Engineer: The target is an acetyltransferase from Pseudomonadota. Its site combines helical surface with nearby strands and loops, including both ends of the chain. The binder is an antibody Fv.

Target sequence: MHIRAAKTNDVVKISELVTSLSHFYLTKSENELPEWFAQTLTHSAFLKRLESHEYSNFIYELDGEIIGYLAMKGNSHLFHLFVSEKHQGKGLSRALWEFATSVCISNTYTLRSSIYAIPVYRKFGFIESDTAGEKDGISFQPMELRV

Starting design: VH: EVQLVESGGGLIQPGGSLRLSCAASGLTSDIPGLSWVRQAPGKGLEWVSVISLNGQTKYADSVKGRFTISRDNSKNTLYLQMNSLRAEDTAVYYCARIGLFVPSWGQGTLVTVSS VL: DIQMTQSPSSLSASVGDRVTITCQASQDVSFRLNWYQQKPGKAPKLLIYDADTLHTGVPSRFSGSGSGTDFTFTISSLQPEDIATYYCQQLLRYPRTFGQGTRLEIK

Predicted complex (target, then binder):
């Protein structure tokens, strides 16, 4: 199986994956992320989540590379989902989600989606749960899945 | 490939108890989301219960309050404690890993509840 | 609970025929629908997951389609070894209910 729980020594490769995707979350007119968002993507933030009992972290590994990463906050909130650009469209986000929900069983799952990822989460069965919002130039769509 | 082997089935009188076991092998890491599914003789499949890696559980209404699913991660073993057994609990009980990438079913263990 | 209704409950067909089985969910289950084959005395075997995706090693004559509440399973050219009972299962909500099954026989 290519999916496993992340370990603390995975932090460098997780950070590399996330950094390689930075162009997806910056607008044309902005050169930097809002501080609240950028702080979630630091090496120390990933390490803290990997060590925390509050988070469950999963990776998709192929040929020694981390090509996907999913973090659950608690048992019900999808906090992060990143899939390498080269491997998008191959069902990896779906595979990570299925693995995560087989570890974290809840009655309702929640997330805040980028506008670009809404179609992906609809295929998981999520529906919009509130109006779209914006914080410091980053648009998001709250969504929920009742199981 | 994950291999699942059930045991503990047998003949029991109504009101009795049995504990089923499911030994899992061939997995190199955590075993997420293990389920019990049953099939009465000549009938269809019925989902019974699931337990997550961290111990969270769900049950079908037909068994809730009488059956308890549990796991021992150190032994890679799943259990189903069945109490207050009824004739309608007569079935082959399968241990199953239901998911996208490594679906596995055991061969089943027969539980017969009859006076 | 989400009820899963299969049609027909049984059918007979000739080798080489196209066979179609349907599964209807009482509520929207998105794409979260599996199809299983079960031969007598054996455990179920996964054929199709997520409504339309063939599991590894499953022959290409098997296919699935649909989303939401209406799903279809097709064998494009029936083979003698396809004698079995077929089940759908929704995986969106708990309990993860099965259809009642469709028994397939060769004429």
């Amino acid at each position: 199986m290519h999916i496993r729980a992340a370990k603390t020594n995975d932090v460098v490769k997780i950070s590399e994956l996330v950094t390689s995707l930075s162009h997806f979350y910056l607008t044309k007119s902005e050169n930097e992320l809002p501080e609240w968002f950028a702080q979630t993507l630091t090496h120390s933030a990933f390490l803290k989540r990997l060590e925390s009992h509050e988070y469950s972290n999963f990776i998709y590994e192929l040929d020694g590379e981390i090509i996907g990463y999913l973090a659950m906050k608690g048992n019900s909130h999808l906090f992060h989902l990143f899939v390498s650009e080269k491997h998008q469209g191959k069902g990896l986000s779906r595979a990570l989600w299925e693995f995560a929900t087989s570890v974290c069983i809840s009655n309702t799952y929640t997330l805040r989606s980028s506008i670009y990822a809404i179609p992906v989460y609809r295929k998981f069965g999520f529906i919009e749960s509130d109006t779209a919002g914006e914080k410091d130039g980053i648009s998001f769509q709250p969504m929920e899945l009742r199981v | 490939e994950v291999q699942l082997v059930e045991s503990g089935g047998g003949l029991i009188q109504p009101g009795g108890s049995l504990r089923l076991s499911c030994a899992a092998s061939g997995l190199t890491s955590d075993i997420p989301g293990l389920s019990w599914v049953r099939q009465a003789p000549g009938k269809g499949l019925e989902w019974v219960s699931v337990i997550s890696l961290n111990g969270q559980t769900k049950y079908a209404d037909s068994v809730k309050g009488r059956f308890t699913i549990s796991r021992d991660n150190s032994k890679n073993t799943l259990y189903l404690q069945m109490n207050s057994l009824r004739a309608e609990d007569t079935a082959v009980y399968y241990c199953a890993r239901i998911g996208l990438f490594v679906p596995s079913w055991g061969q089943g263990t027969l539980v017969t509840v009859s006076s | 609970d989400i009820q899963m209704t299969q049609s027909p409950s049984s059918l007979s067909a000739s080798v080489g025929d196209r066979v179609t089985i349907t599964c209807q969910a009482s509520q929207d289950v998105s794409f979260r629908l599996n199809w299983y084959q079960q031969k007598p005395g054996k455990a179920p075997k996964l054929l199709i997951y997520d409504a339309d995706t063939l599991h590894t090693g499953v022959p290409s004559r098997f296919s699935g389609s649909g989303s939401g509440t209406d799903f279809t399973f097709t064998i494009s050219s029936l083979q003698p070894e396809d004698i079995a009972t077929y089940y759908c299962q929704q995986l969106l909500r708990y309990p993860r209910t099965f259809g009642q099954g469709t028994r397939l026989e060769i004429k």

Analyst: All structures and outcomes here are computed predictions, not assay results. Numbering is sequential along each chain. Binder residues are marked heavy or light, and the rest belong to the target. The template is the best design so far.

Engineer: What comes of changing heavy proline 32 to glutamate, in CDR-H1?

Analyst: It is predicted to impair binding severely. The proline rests against Phe99 and Ser102, while the variant cannot be placed reliably. A charged, flexible side chain probably suits this partly nonpolar spot poorly.

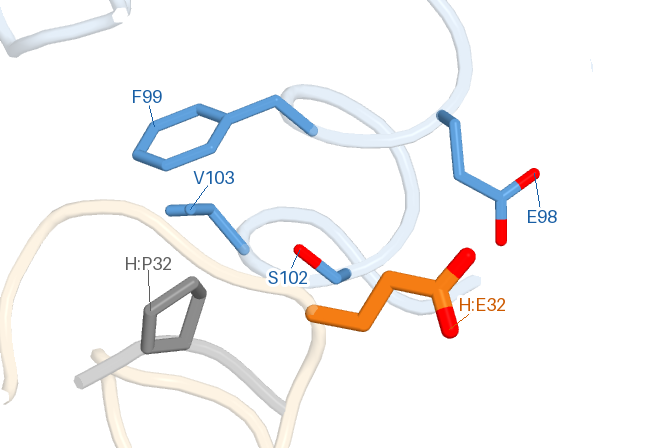
Heavy proline 32 to glutamate, overlaid on the earlier pose, with the old side chain gray, the new one orange, and target Phe99, Ser102 and their neighbours blue. Here and below, any dashes link polar atoms that lie close in one sampled model; only those that persist from model to model count as bonds in the text.

Engineer: And heavy lysine 58 to proline, in CDR-H2?

Analyst: The modelled interaction gets much weaker. Lysine lies against Ile105 and hydrogen bonds to Asn107. Proline cannot donate that bond and may distort the backbone, though the variant's pose is too uncertain to tell.

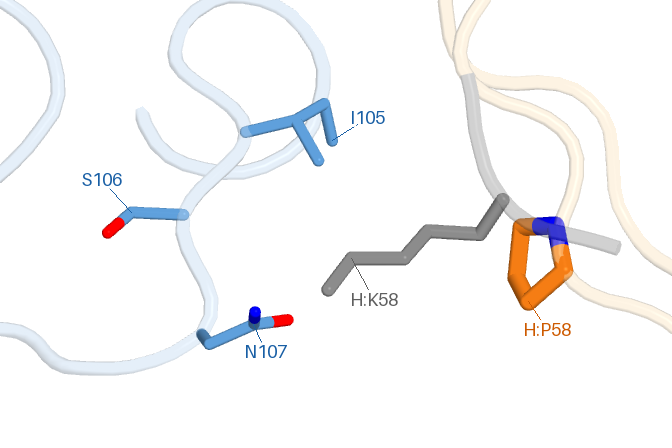
Heavy lysine 58 to proline, near target Ile105, Ser106 and Asn107.

Engineer: What about heavy leucine 100 to isoleucine, in CDR-H3?

Analyst: This swap is predicted to improve binding and enters the template. Isoleucine keeps the contacts with Arg94 and Glu98, reaches Ala95, and adds a hydrogen bond from its backbone to Glu98. Branching nearer the backbone may seat the loop better, although light Arg32 loses its salt bridge to Glu98.

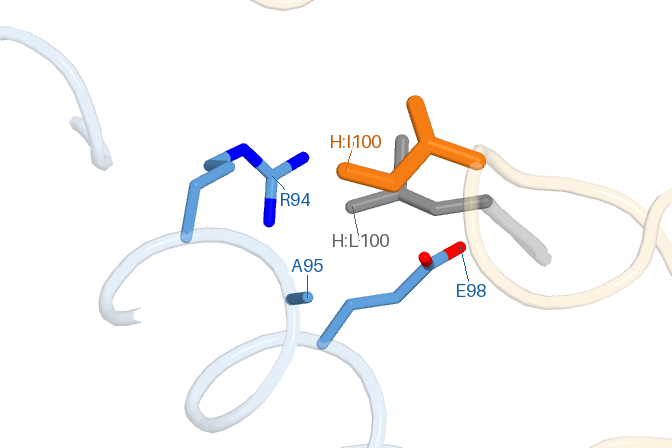
Heavy leucine 100 to isoleucine, beside target Arg94, Ala95 and Glu98.

Engineer: How does heavy isoleucine 98 to valine fare alongside light leucine 92 to lysine?

Analyst: The pair is far inferior by the score. In the template, heavy Ile98 only grazes Glu98, and light Leu92 in CDR-L3 meets Leu145. The variant has no dependable pose. Putting charge into a leucine pairing could be costly, but neither swap is isolated.

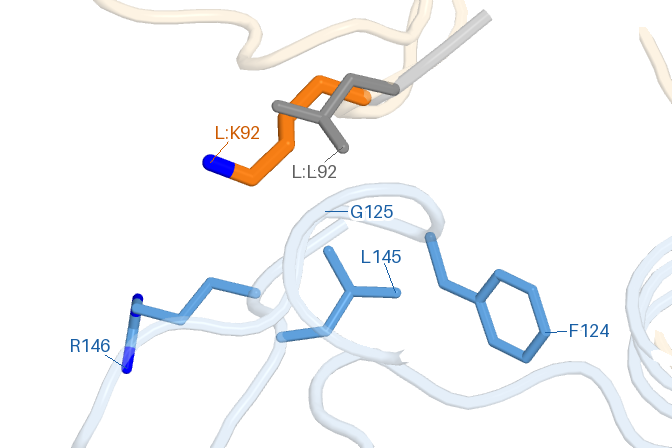
Light leucine 92 to lysine, near target Phe124, Leu145 and Arg146.

Engineer: Suppose light serine 30 goes to asparagine and light arginine 93 to alanine?

Analyst: Predicted binding is about unchanged, so the template stays. In CDR-L1, asparagine keeps serine's hydrogen bond to the Arg122 backbone and adds contact with Gly125. Alanine retains Val147 but gives up Arg146. Elsewhere, heavy Leu53 gains a backbone hydrogen bond and heavy Ile100 loses its own, so gains and losses may cancel.

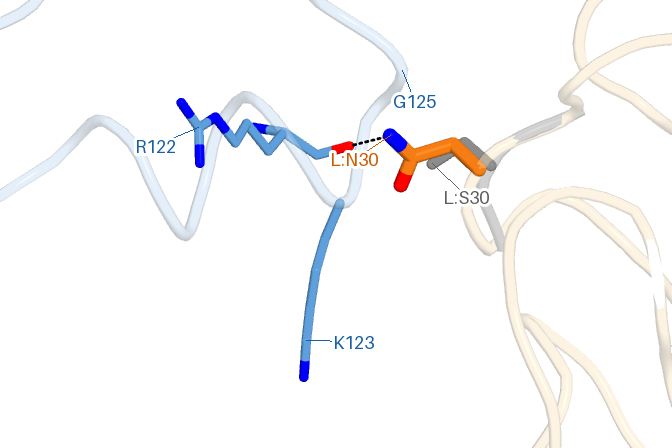
Light serine 30 to asparagine, with target Arg122, Lys123 and Gly125.

Engineer: What of heavy asparagine 54 to lysine with heavy glycine 99 to methionine?

Analyst: This design is expected to be a stronger binder, and both swaps carry forward. Asparagine hydrogen bonds to the Val103 backbone, whereas the longer lysine lies along Val103 and bonds to Ser56 and Asn75. Glycine hardly reaches Glu98, while methionine covers Glu98 and Phe99, plausibly filling empty space. Either swap could be responsible.

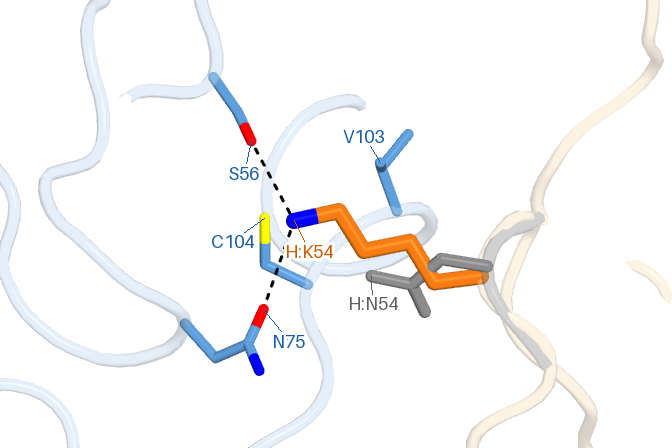
Heavy asparagine 54 to lysine, among target Ser56, Asn75 and Val103.

Engineer: Then heavy lysine 54 to arginine, plus heavy isoleucine 100 to leucine?

Analyst: The modelled interaction gets weaker, and neither is kept. Arginine holds Ser56 and Val103 but loses Asn75, which heavy Gln56 picks up. Leucine retains only Arg94, and heavy Met99 also leaves Glu98. The looser hold on Glu98 may explain the decline.

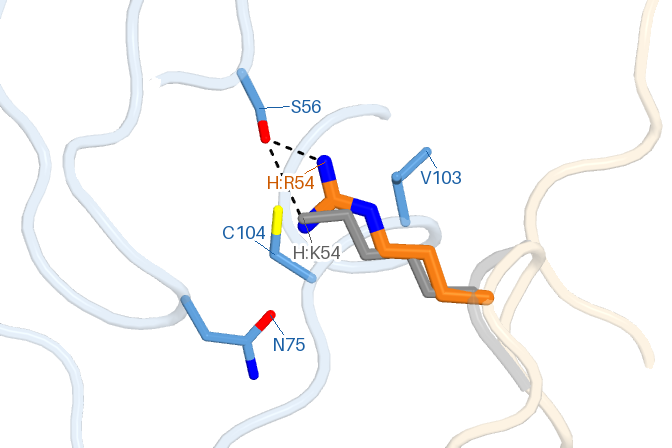
Heavy lysine 54 to arginine, among target Ser56, Asn75 and Val103.

Engineer: How about heavy phenylalanine 101 to leucine with light phenylalanine 31 to tryptophan?

Analyst: That variant is superior by the score and becomes the template. Heavy Phe101 touches Arg94 and Ala95, while leucine touches Ile3 and Ala95. Tryptophan leans on Lys123 as its predecessor does. Heavy Leu27 now reaches Met1, and heavy Met99 reaches Ser102. The overall fit may be closer, but the credit cannot be divided.

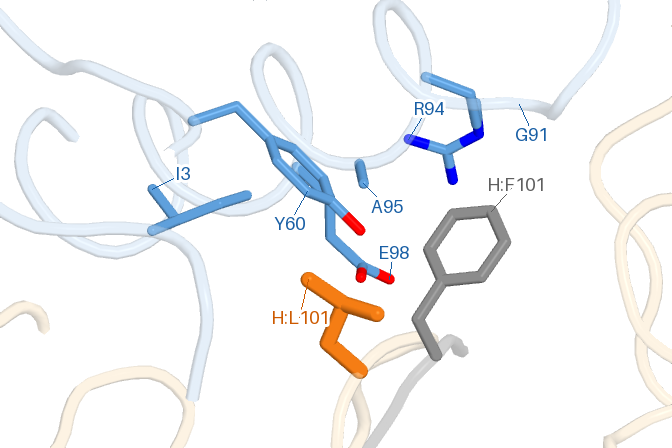
Heavy phenylalanine 101 to leucine, near target Ile3, Arg94 and Ala95.

Engineer: What does heavy isoleucine 100 to leucine do alone?

Analyst: It is predicted to impair binding, so isoleucine stays. Leucine still meets Arg94 and Glu98, but the backbone hydrogen bond disappears, as do the heavy chain's contacts with Met1 and Ile3. Since these side chains are isomers, shape appears to be what matters.

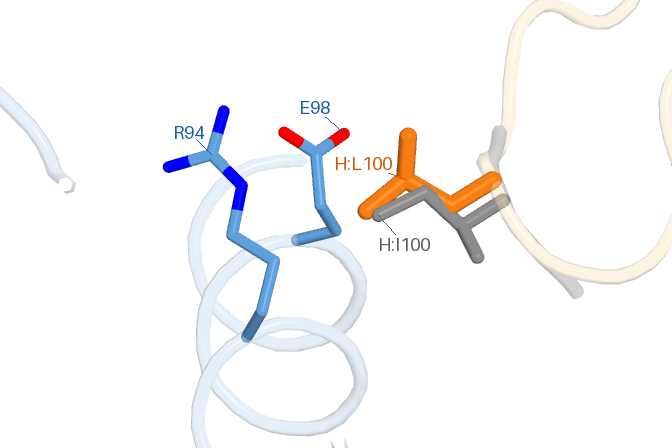
Heavy isoleucine 100 to leucine, beside target Arg94 and Glu98.

Engineer: And heavy leucine 27 to phenylalanine, in CDR-H1?

Analyst: It is about level by the score, and the template keeps leucine. Phenylalanine makes no lasting target contact, which suggests that leucine's contact with Met1 contributes little.

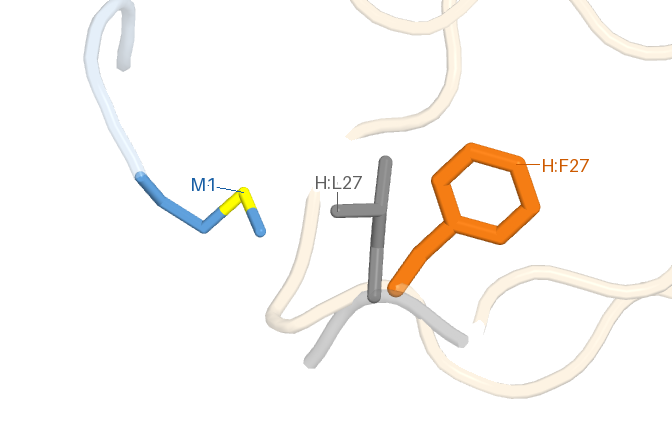
Heavy leucine 27 to phenylalanine, with target Met1.

Engineer: What happens with light leucine 92 to serine and light arginine 93 to glycine?

Analyst: The result is expected to be a much weaker binder. Serine loses Leu145 and only brushes Arg146 and Val147. Glycine skims Val147, without arginine's packing or its hydrogen bond to the Arg146 backbone. Heavy Pro32 and heavy Leu53 also lose contacts with Ser102. Together, these small residues probably leave the target's tail poorly supported.

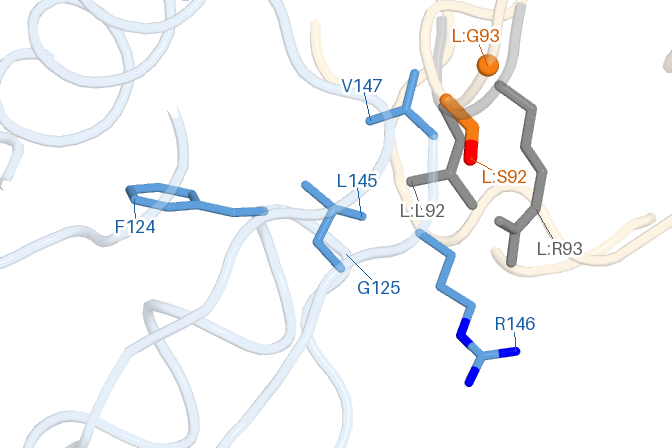
Light leucine 92 to serine and light arginine 93 to glycine, near target Leu145, Arg146 and Val147.

Engineer: What about light tyrosine 94 to alanine?

Analyst: The modelled interaction gets far weaker. Tyrosine sits against Val147, and no trustworthy pose emerges with alanine. A methyl group presumably cannot replace the ring's broad surface.

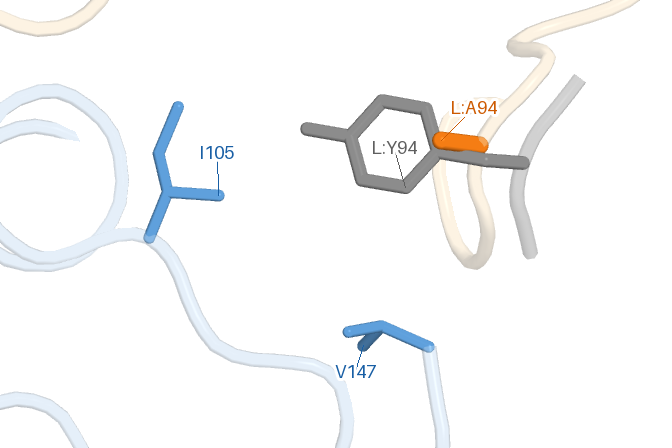
Light tyrosine 94 to alanine, near target Ile105 and Val147.

Engineer: And heavy leucine 27 to phenylalanine combined with light arginine 93 to glutamate?

Analyst: The combination is inferior by the score. Phenylalanine again loses Met1. Glutamate keeps Val147 but loses Arg146, and light Leu92 parts from Leu145. Because the heavy swap is neutral alone, glutamate is the likelier cause. An opposite charge near Arg146 looks attractive, yet arginine's packing and hydrogen bond seem to be worth more.

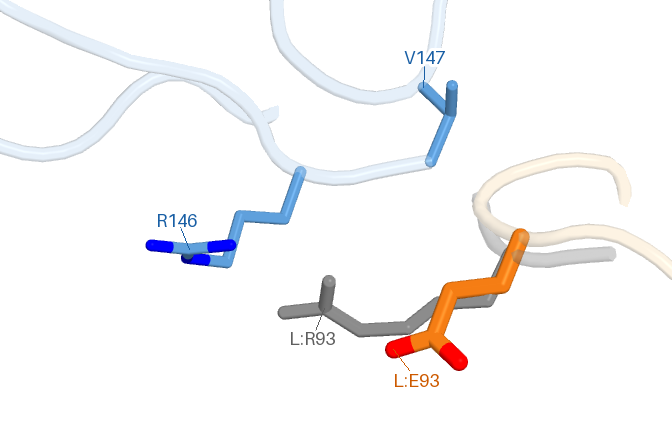
Light arginine 93 to glutamate, beside target Arg146 and Val147.

Engineer: How does the trial of heavy isoleucine 100 to valine and light arginine 32 to histidine go?

Analyst: Together they are predicted to impair binding. Valine keeps the backbone bond to Glu98 but loses packing against Arg94 and Glu98. Histidine removes a like charge near Arg94 and bonds to the Lys123 and Phe124 backbones, yet it no longer touches Arg94. Heavy Leu101 also loses Ile3. Lost packing may outweigh the new bonds, though this trial cannot separate the swaps.

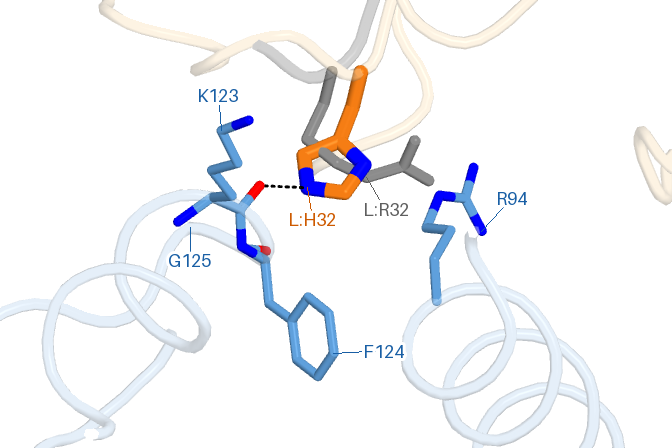
Light arginine 32 to histidine, near target Arg94, Lys123 and Phe124.

Engineer: Which design is best overall?

Analyst: The template carrying heavy Lys54, heavy Met99, heavy Ile100, heavy Leu101 and light Trp31. It is expected to be a much stronger binder than the start, and its interface is modelled with confidence.

Final design: VH: EVQLVESGGGLIQPGGSLRLSCAASGLTSDIPGLSWVRQAPGKGLEWVSVISLKGQTKYADSVKGRFTISRDNSKNTLYLQMNSLRAEDTAVYYCARIMILVPSWGQGTLVTVSS VL: DIQMTQSPSSLSASVGDRVTITCQASQDVSWRLNWYQQKPGKAPKLLIYDADTLHTGVPSRFSGSGSGTDFTFTISSLQPEDIATYYCQQLLRYPRTFGQGTRLEIK

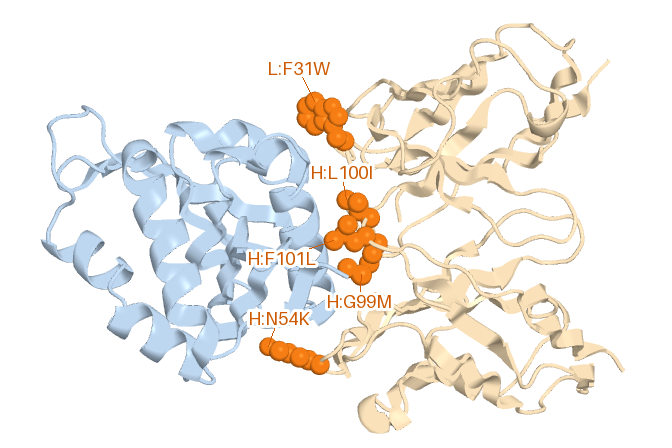
The final complex, with the target pale blue, the binder pale orange, and side chains that differ from the start as orange spheres.

Engineer: So what does this target want from a binder?

Analyst: The predictions favor nonpolar CDR-H3 side chains against the helix bearing Arg94 and Glu98. The clearest case is heavy Ile100, which combines packing with a backbone hydrogen bond. Heavy Met99, heavy Leu101, light Trp31 and the long hydrogen bond donor at heavy Lys54 have support only from paired swaps.

They also favor keeping compact heavy Pro32 against Phe99, heavy Lys58 reaching Asn107, and substantial side chains along the target's tail: nonpolar light Leu92, aromatic light Tyr94 and, less strictly, light Arg93.

They disfavor glutamate at heavy 32, proline at heavy 58, leucine at heavy 100 and alanine at light 94. Paired trials also caution against lysine at light 92, glutamate at light 93, and shrinking both positions together.